# Mutating a nanobody against holo-ACP synthase

The target was holo-ACP synthase from an unclassified Spiroplasma: MNITNSKKMAVGVDIVENKRVKLRDRFIKRILSNNELNIFLMLLTKKRKIEFLAGRWACKEAIYKVVSKNFEFANIDIGYDENGTPIVQTKGLEAISVSISHEKKYTIAIAIL

The starting nanobody, numbered sequentially rather than by an antibody scheme, was: EVQLQASGGGFVQPGGSLRLSCAASGATFSYETFGWFRQAPGKEREFVSAIDSGDEETHYYADSVKGRFTISRDNSKNTVYLQMNSLRAEDTATYYCAWLRYFSSPNPILYWGQGTQVTVSS

Predicted structure:
């Protein structure tokens, strides 16, 4: 059955090698929103900091691939729903669905609109 | 639902001490980090201190408070404390407690408490 009003989904995917993640203030502030920076500051180990930053970096690269507008990554705010699933909280982008997965060396994210 | 209640603020002279408390209620807490932030009028909220809930407690202090502030916790009461000694005028701020919860995967969620005012003036 063809649904004539079916929306074609846009999909973005991105992979980040964790060793590319820089723990320098300029890089961190380029990627993270203010809310995400508060989370980052509460992560007490280098491993947790790298995983979080890699996740947000990959996720925002994936989002960039599904939207037709330029944006700064620091203006995208990614939070969590009641089940702990990442969600886009930025006004006007709430319809984007995201998922983030971590391995030892790599972090991957997907965005669907 | 998680609720965080910060208390213990007040007025104090420079060199004085205060002890802040933050009681957490809601779901069972495991593998979480508690912390304190502060925000002075016209400034961005800044990190003060955090303490891990793990078997080997880890704690961290911002450089501006090292040696003067001590974070601690009482797991039986789900309460975190901030002992603030040798207070200075620049410590004047609204102090917020925060709770960072980890789910079964690395999806940290940050919860905020209501603030408590600390005023240090001569």
């Amino acid at each position: 059955m063809n649904i004539t009003n079916s929306k074609k989904m846009a999909v973005g995917v991105d992979i980040v090698e964790n060793k590319r993640v820089k723990l320098r203030d300029r890089f961190i502030k380029r990627i993270l929103s203010n809310n995400e920076l508060n989370i980052f500051l509460m992560l007490l180990t280098k491993k947790r900091k790298i995983e979080f930053l890699a996740g947000r970096w990959a996720c925002k690269e994936a989002i960039y691939k599904v939207v037709s507008k330029n944006f700064e990554f620091a203006n995208i705010d990614i939070g969590y729903d009641e089940n702990g699933t990442p969600i886009v909280q930025t006004k006007g982008l709430e319809a984007i669905s995201v998922s983030i997965s971590h391995e030892k060396k790599y972090t991957i994210a997907i965005a669907i609109l | 639902e998680v609720q965080l209640q910060a208390s213990g603020g007040g007025f104090v002279q420079p060199g004085g001490s205060l002890r802040l408390s933050c009681a957490a209620s809601g779901a069972t807490f495991s593998y979480e980090t508690f912390g304190w932030f502060r925000q002075a009028p016209g400034k961005e909220r800044e990190f003060v201190s955090a303490i891990d809930s793990g078997d080997e407690e880890t704690h961290y202090y911002a450089d501006s408070v090292k040696g003067r502030f001590t974070i601690s916790r009482d797991n039986s009461k789900n309460t975190v404390y901030l002992q603030m000694n040798s207070l200075r005028a620049e410590d004047t701020a609204t102090y917020y407690c925060a709770w960072l919860r980890y789910f079964s995967s690395p999806n940290p969620i940050l919860y905020w408490g209501q603030g408590t005012q600390v005023t240090v003036s001569s």

All structures and outcomes here came from computer predictions, not from laboratory measurements.

## 1. G35E

Gly35, in the binder's CDR1, only grazed the target's Met42. With glutamate there, the candidate was predicted to bind far worse, and the parent was kept. No reliable pose emerged. Glycine has no side chain, so the likely problem was fitting a sizeable, charged group into a tight space beside a nonpolar residue.

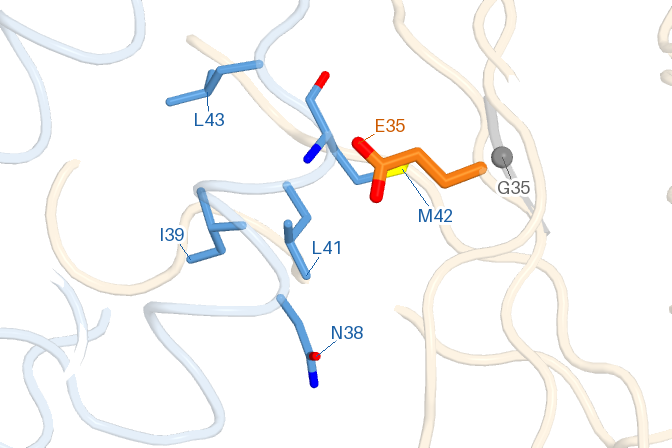
G35E laid onto the parent's pose near target Asn38, Met42 and Leu43, with the old residue gray, the new one orange and the target's residues blue. These views use one predicted model apiece and draw its polar contacts as dashes; only those that persist from model to model count as bonds in the text.

## 2. P106S

Pro106, in CDR3, rested against the target's His102. The serine candidate ranked higher and became the parent. Ser106 kept the histidine contact and added a hydrogen bond from its backbone to target Tyr80. Proline restricts the backbone and lacks an amide hydrogen, so removing it may have let the loop settle more comfortably.

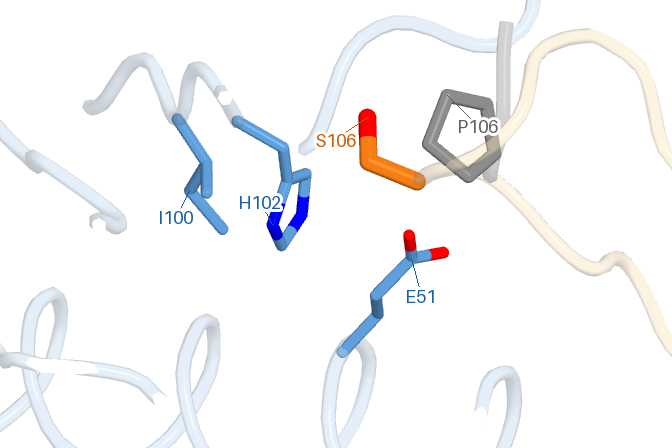
P106S with target Glu51, Ile100 and His102.

## 3. N107A

The next CDR3 residue, Asn107, lay against target Tyr80 and hydrogen-bonded to the backbone of target Gly84. Predicted binding was improved by alanine, and the mutation was carried forward. Ala107 touched both residues without the hydrogen bond, while binder Ser106 lost its contact with His102. Simple nonpolar packing may have suited this spot better than an amide, which is costly to strip of water.

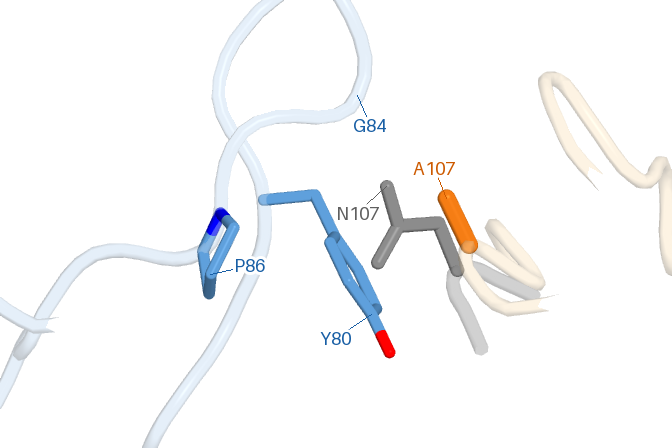
N107A with target Tyr80, Gly84 and Pro86.

## 4. F34I+L100E+P108R

Phe34, in CDR1, brushed target Met42. In CDR3, Leu100 touched target Ile39, Met42 and Leu43, and Pro108 sat against Ile39, Leu43, Phe52 and Tyr80. The triple mutant ranked far lower and was discarded, with no dependable pose. Placing charges against a hydrophobic surface was a plausible cause, although the blame could not be assigned to any one mutation.

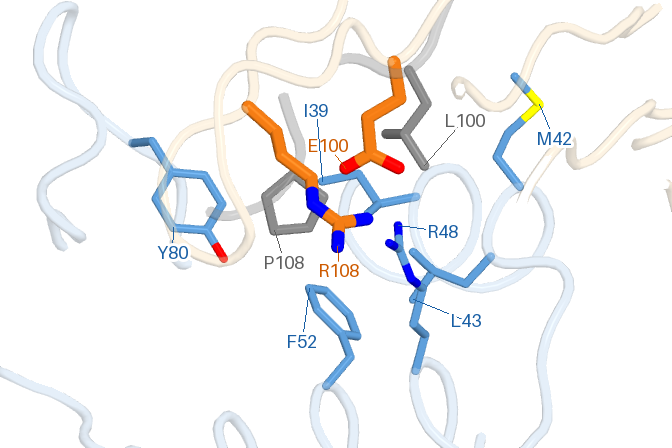
L100E and P108R laid onto the parent's pose, with target Ile39, Met42, Leu43, Arg48, Phe52 and Tyr80.

## 5. A107W

The binder's Ala107 touched target Tyr80 and Gly84. Tryptophan in its place was predicted to bind worse, so alanine stayed. The indole kept Tyr80 and reached target Pro86 and Ile100, but it left Gly84, and binder Pro108 lost Tyr80. The large ring probably shifted the loop at a cost its new contacts did not repay.

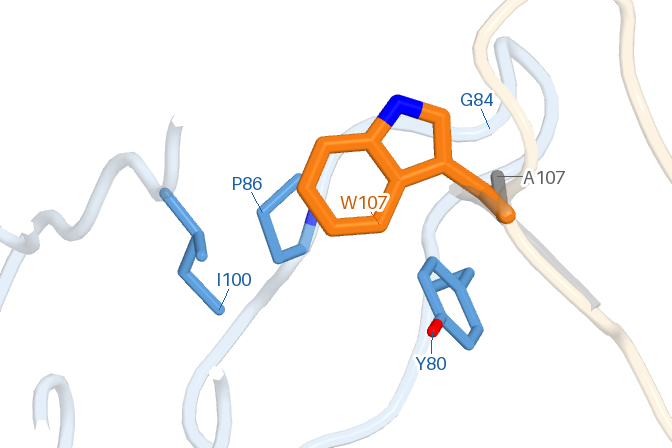
A107W with target Tyr80, Gly84, Pro86 and Ile100.

## 6. F103L

Phe103, in CDR3, lay over Gly84 of the target. With leucine, predicted binding was essentially unchanged, and the parent stood. Leu103 made the same contact, suggesting that the aromatic ring contributed nothing special.

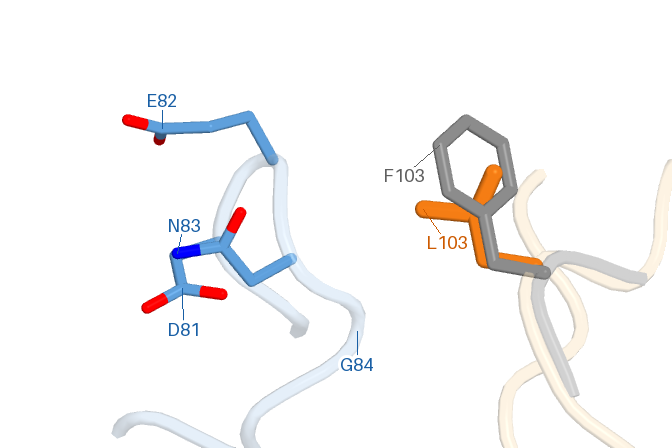
F103L with target Asp81, Glu82, Asn83 and Gly84.

## 7. Y102F

Tyr102, in CDR3, touched target Leu43 and Arg48 and formed a hydrogen bond with the arginine. The phenylalanine candidate ranked level with the parent and was not adopted. Its ring met both residues without the hydrogen bond, and binder Asp52 gained contact with target Leu44. The hydroxyl appeared dispensable, perhaps because water could satisfy the arginine equally well.

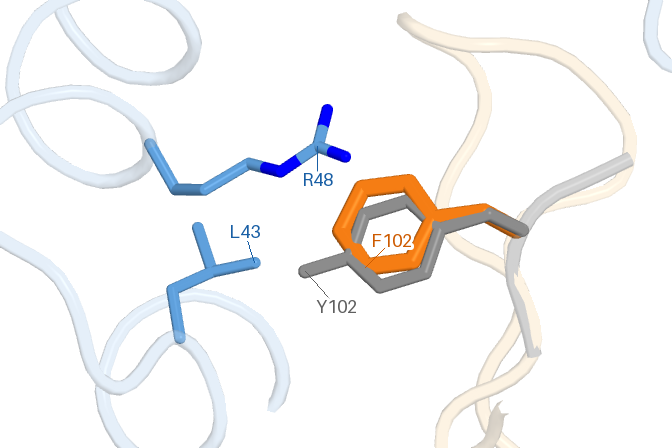
Y102F with target Leu43 and Arg48.

## 8. P108D

The binder's Pro108 nestled among target Ile39, Leu43, Phe52 and Tyr80. Aspartate greatly reduced predicted binding, and proline was retained. Asp108 formed a salt bridge with target Arg48 but kept only Ile39 of the former partners. Elsewhere in the binder, Ile109 lost Tyr80 and Asp52 gained Leu44. The ion pair apparently could not make up for the lost hydrophobic packing.

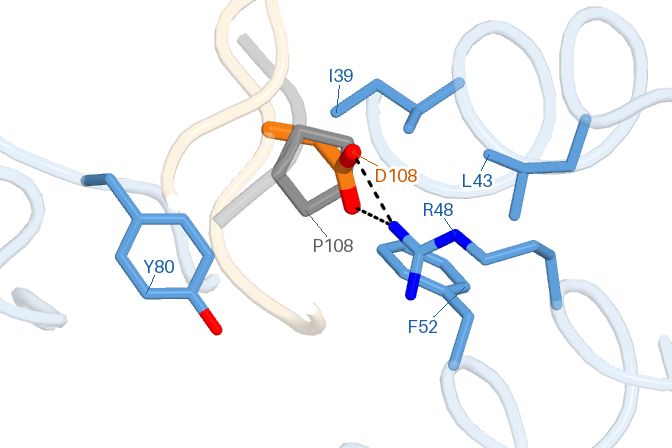
P108D with target Ile39, Leu43, Arg48, Phe52 and Tyr80.

## 9. T33L

Thr33, in CDR1, contacted target Met42 and Leu44. The leucine candidate ranked lower and was dropped. Leu33 kept both partners and added target Leu43, while binder Asp52 picked up Leu44. These contacts did not explain the decline, though the longer side chain may have fitted awkwardly.

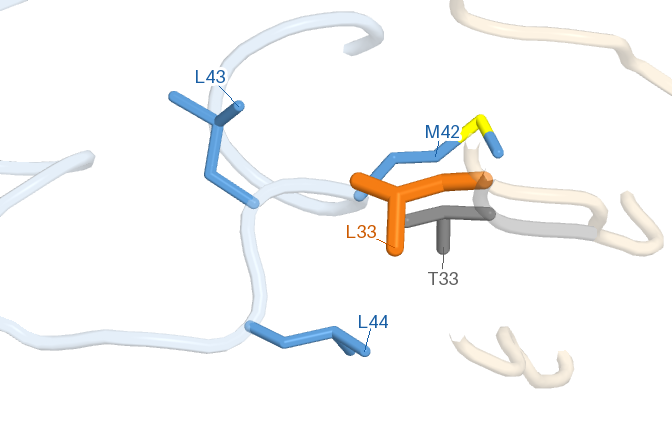
T33L with target Met42, Leu43 and Leu44.

## 10. A107S

In the parent, Ala107 still sat against target Tyr80 and Gly84. Serine left predicted binding about the same, so the parent was kept. Ser107 preserved both contacts and restored a hydrogen bond to the Gly84 backbone. Asparagine had also made such a bond without ranking above alanine, so it seemed to offer little net benefit.

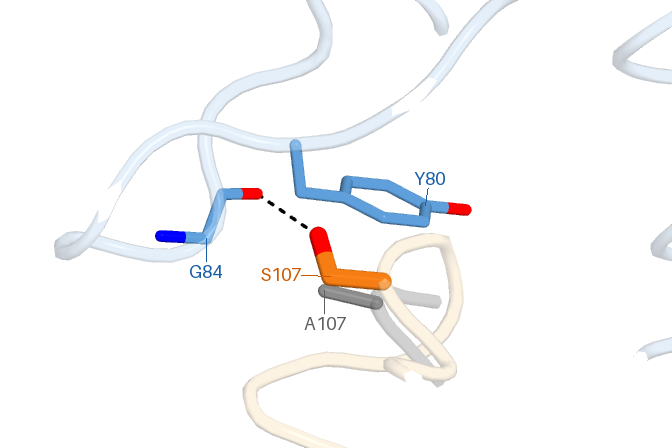
A107S with target Tyr80 and Gly84.

## 11. P108Y

This mutation put tyrosine in place of the CDR3 proline that touched target Ile39, Leu43, Phe52 and Tyr80. The candidate ranked alongside the parent and did not replace it. Tyr108 held Ile39, Leu43 and Phe52 but not Tyr80, and binder Tyr102 lost Leu43. Unlike aspartate, an aromatic ring could apparently cover this hydrophobic patch about as well as proline.

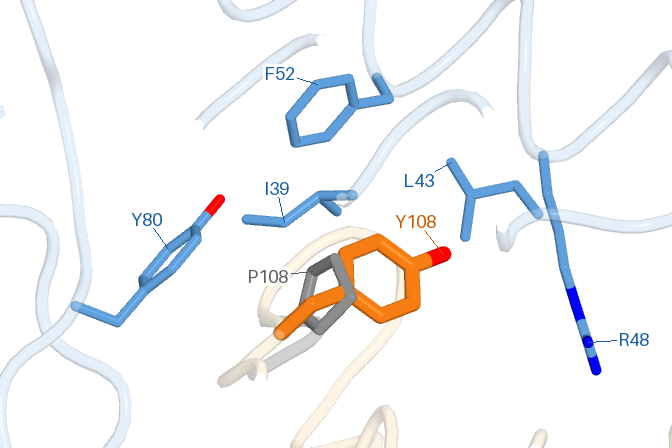
P108Y with target Ile39, Leu43, Arg48, Phe52 and Tyr80.

## 12. F103E

Here glutamate replaced the binder's Phe103, whose partner was target Gly84. Predicted binding hardly changed, and phenylalanine remained. Glu103 made no lasting contact with the target. Together with the leucine result, this suggested a peripheral position where a charged side chain could simply face the solvent.

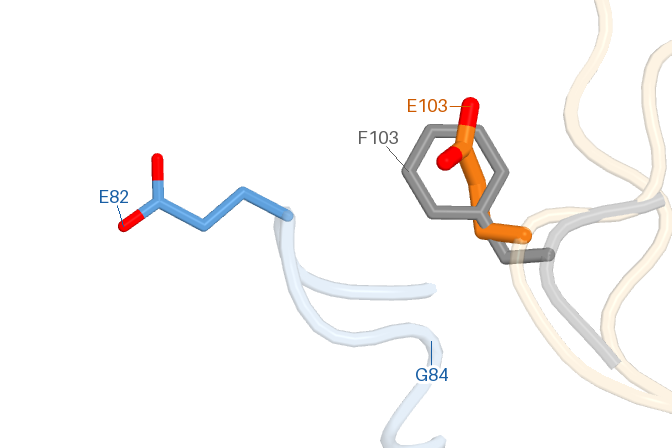
F103E with target Glu82 and Gly84.

## 13. A107I

Isoleucine replaced the binder's Ala107, next to target Tyr80 and Gly84. The candidate was predicted to bind about as well as the parent, which stayed. Ile107 touched the same residues, and the backbone of binder Ser105 gained a hydrogen bond to target Arg48. The site seemed to have room for moderate bulk in this parent, but did not reward it.

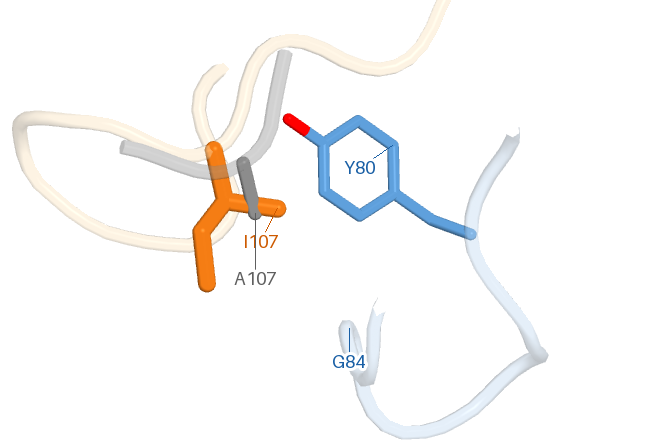
A107I with target Tyr80 and Gly84.

## 14. L110Q

Leu110, in CDR3, lay along target Asn38, Ile39 and Met42. The glutamine candidate ranked no higher or lower and was set aside. Gln110 kept Asn38 and Ile39 and hydrogen-bonded to the Asn38 backbone, but gave up Met42. Binder Ala98 gained Met42, while Leu100 lost Leu43. The polar contact may have offset the lost packing.

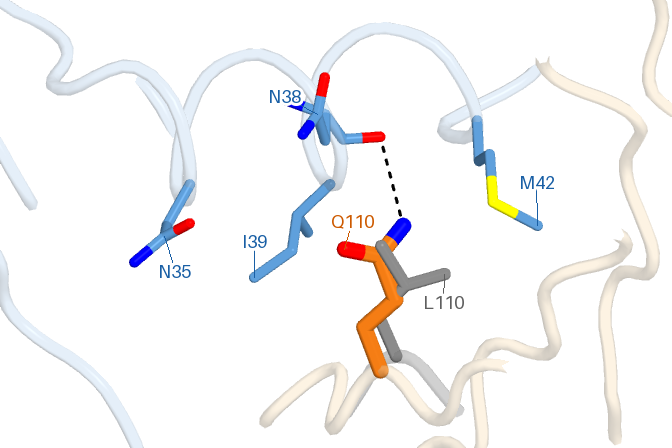
L110Q with target Asn35, Asn38, Ile39 and Met42.

## 15. S106G

The backbone of binder Ser106 was hydrogen-bonded to target Tyr80. With glycine, predicted binding was much the same, and serine was retained. Gly106 had no persistent target contact, and binder Ala107 and Ile109 lost Gly84 and Tyr80, respectively. Since glycine matched serine, the earlier gain at this position probably owed more to removing proline than to the hydrogen bond.

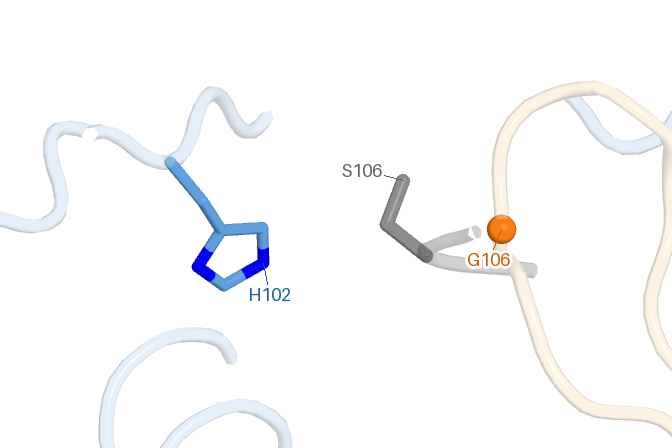
S106G with target His102.

## 16. A98F

Ala98, at the base of CDR3, made only glancing contact with target Met42. The phenylalanine candidate ranked far below the parent and was rejected. It yielded no trustworthy pose. As at binder position 35, a small residue beside Met42 had been enlarged, so crowding was a likely cause even with a hydrophobic replacement.

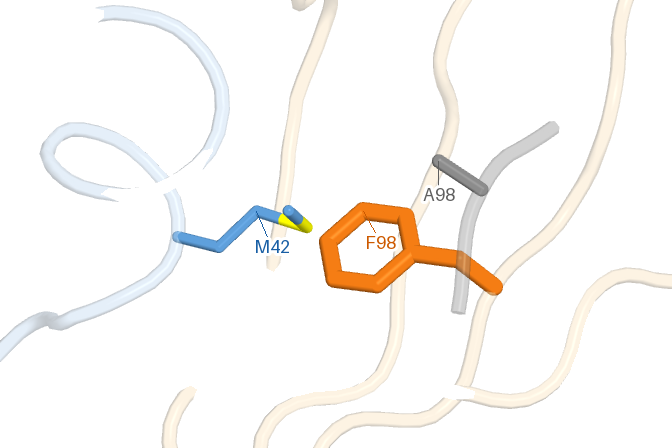
A98F with target Met42.

## 17. T58L+Y102R+P108Y

Thr58, in CDR2, touched target Leu44. In CDR3, Tyr102 contacted target Leu43 and hydrogen-bonded to Arg48, while Pro108 lay against Ile39, Leu43, Phe52 and Tyr80. This candidate was predicted to bind far better and became the parent.

Leu58 stayed on Leu44, Tyr108 covered Ile39, Leu43 and Phe52, and Arg102 lay against Arg48 despite their shared positive charge. Binder Phe47 and Ala98 gained Met42 and Asp52 gained Leu44, while Ala107 lost Gly84. Leucine may have been a better hydrophobic match for Leu44, and arginines can stack, but neither idea was tested separately. P108Y alone had been neutral, so the gain apparently required one or both of the other mutations, possibly acting together with it.

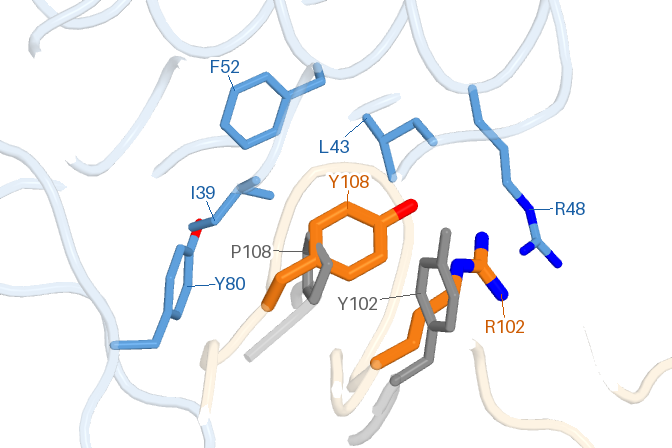
Y102R and P108Y with target Ile39, Leu43, Arg48, Phe52 and Tyr80.

## 18. A107V

In the new parent, binder Ala107 touched only target Tyr80. Valine sharply reduced predicted binding, and alanine was kept. No convincing pose was found. Size alone was a poor explanation, because the larger isoleucine had been tolerated earlier. The neighboring Tyr108 and the other new residues may have left less room for a branched side chain, but the cause remained uncertain.

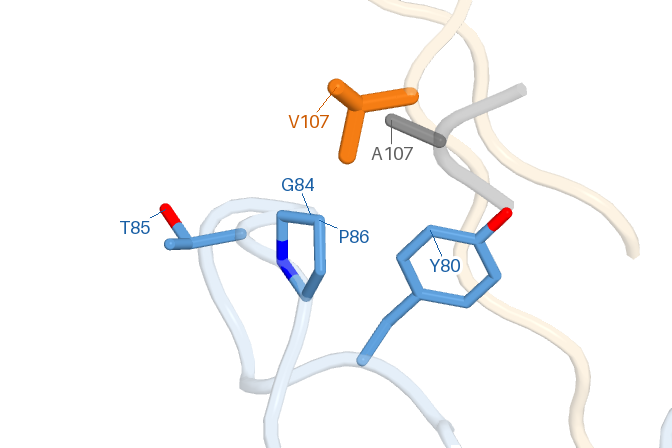
A107V with target Tyr80, Gly84, Thr85 and Pro86.

## The best design and what the target wants

Candidate 17 was the best design overall, carrying T58L+Y102R+P106S+N107A+P108Y. It ranked far higher than the starting nanobody, and its interface was predicted with confidence.

Its sequence was: EVQLQASGGGFVQPGGSLRLSCAASGATFSYETFGWFRQAPGKEREFVSAIDSGDEELHYYADSVKGRFTISRDNSKNTVYLQMNSLRAEDTATYYCAWLRRFSSSAYILYWGQGTQVTVSS

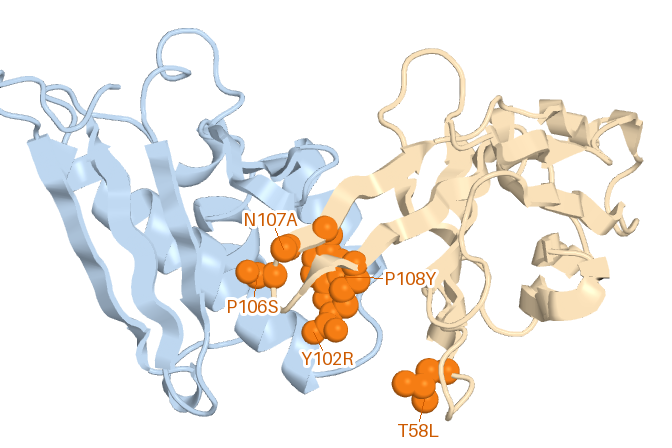
The whole final complex, with the target pale blue, the binder pale orange and the side chains that differ from the start as orange spheres.

The predictions favored a binder that covered the target's hydrophobic patch of Ile39, Met42, Leu43, Leu44 and Phe52. Binder Leu100, Tyr108 and Leu110 did much of this work, supported by framework Phe37 and Phe47, with Thr33 and Leu58 on Leu44. Position 108 suited a ring, either proline or tyrosine. Near Met42, the small residues Gly35, Ala98 and Thr33 were preferred to the larger replacements tried.

Beside target Tyr80, the predictions favored serine or glycine over proline at binder position 106, and alanine was the safest choice at 107. Polar contacts completed the final model: binder Arg101 and Tyr111 engaged target Glu82, Ser105 bonded to Glu51, and Ser106 bonded to Arg56 and His102, though their individual worth in that design was untested. Position 103 was permissive, and 110 accepted glutamine. Arg102 was best kept together with Leu58 and Tyr108, since its own effect was unknown.

The changes to avoid were charge in the hydrophobic patch, added bulk beside Met42, and tryptophan or, in the final background, valine at position 107. An extra hydrogen bond or salt bridge did not by itself ensure better predicted binding.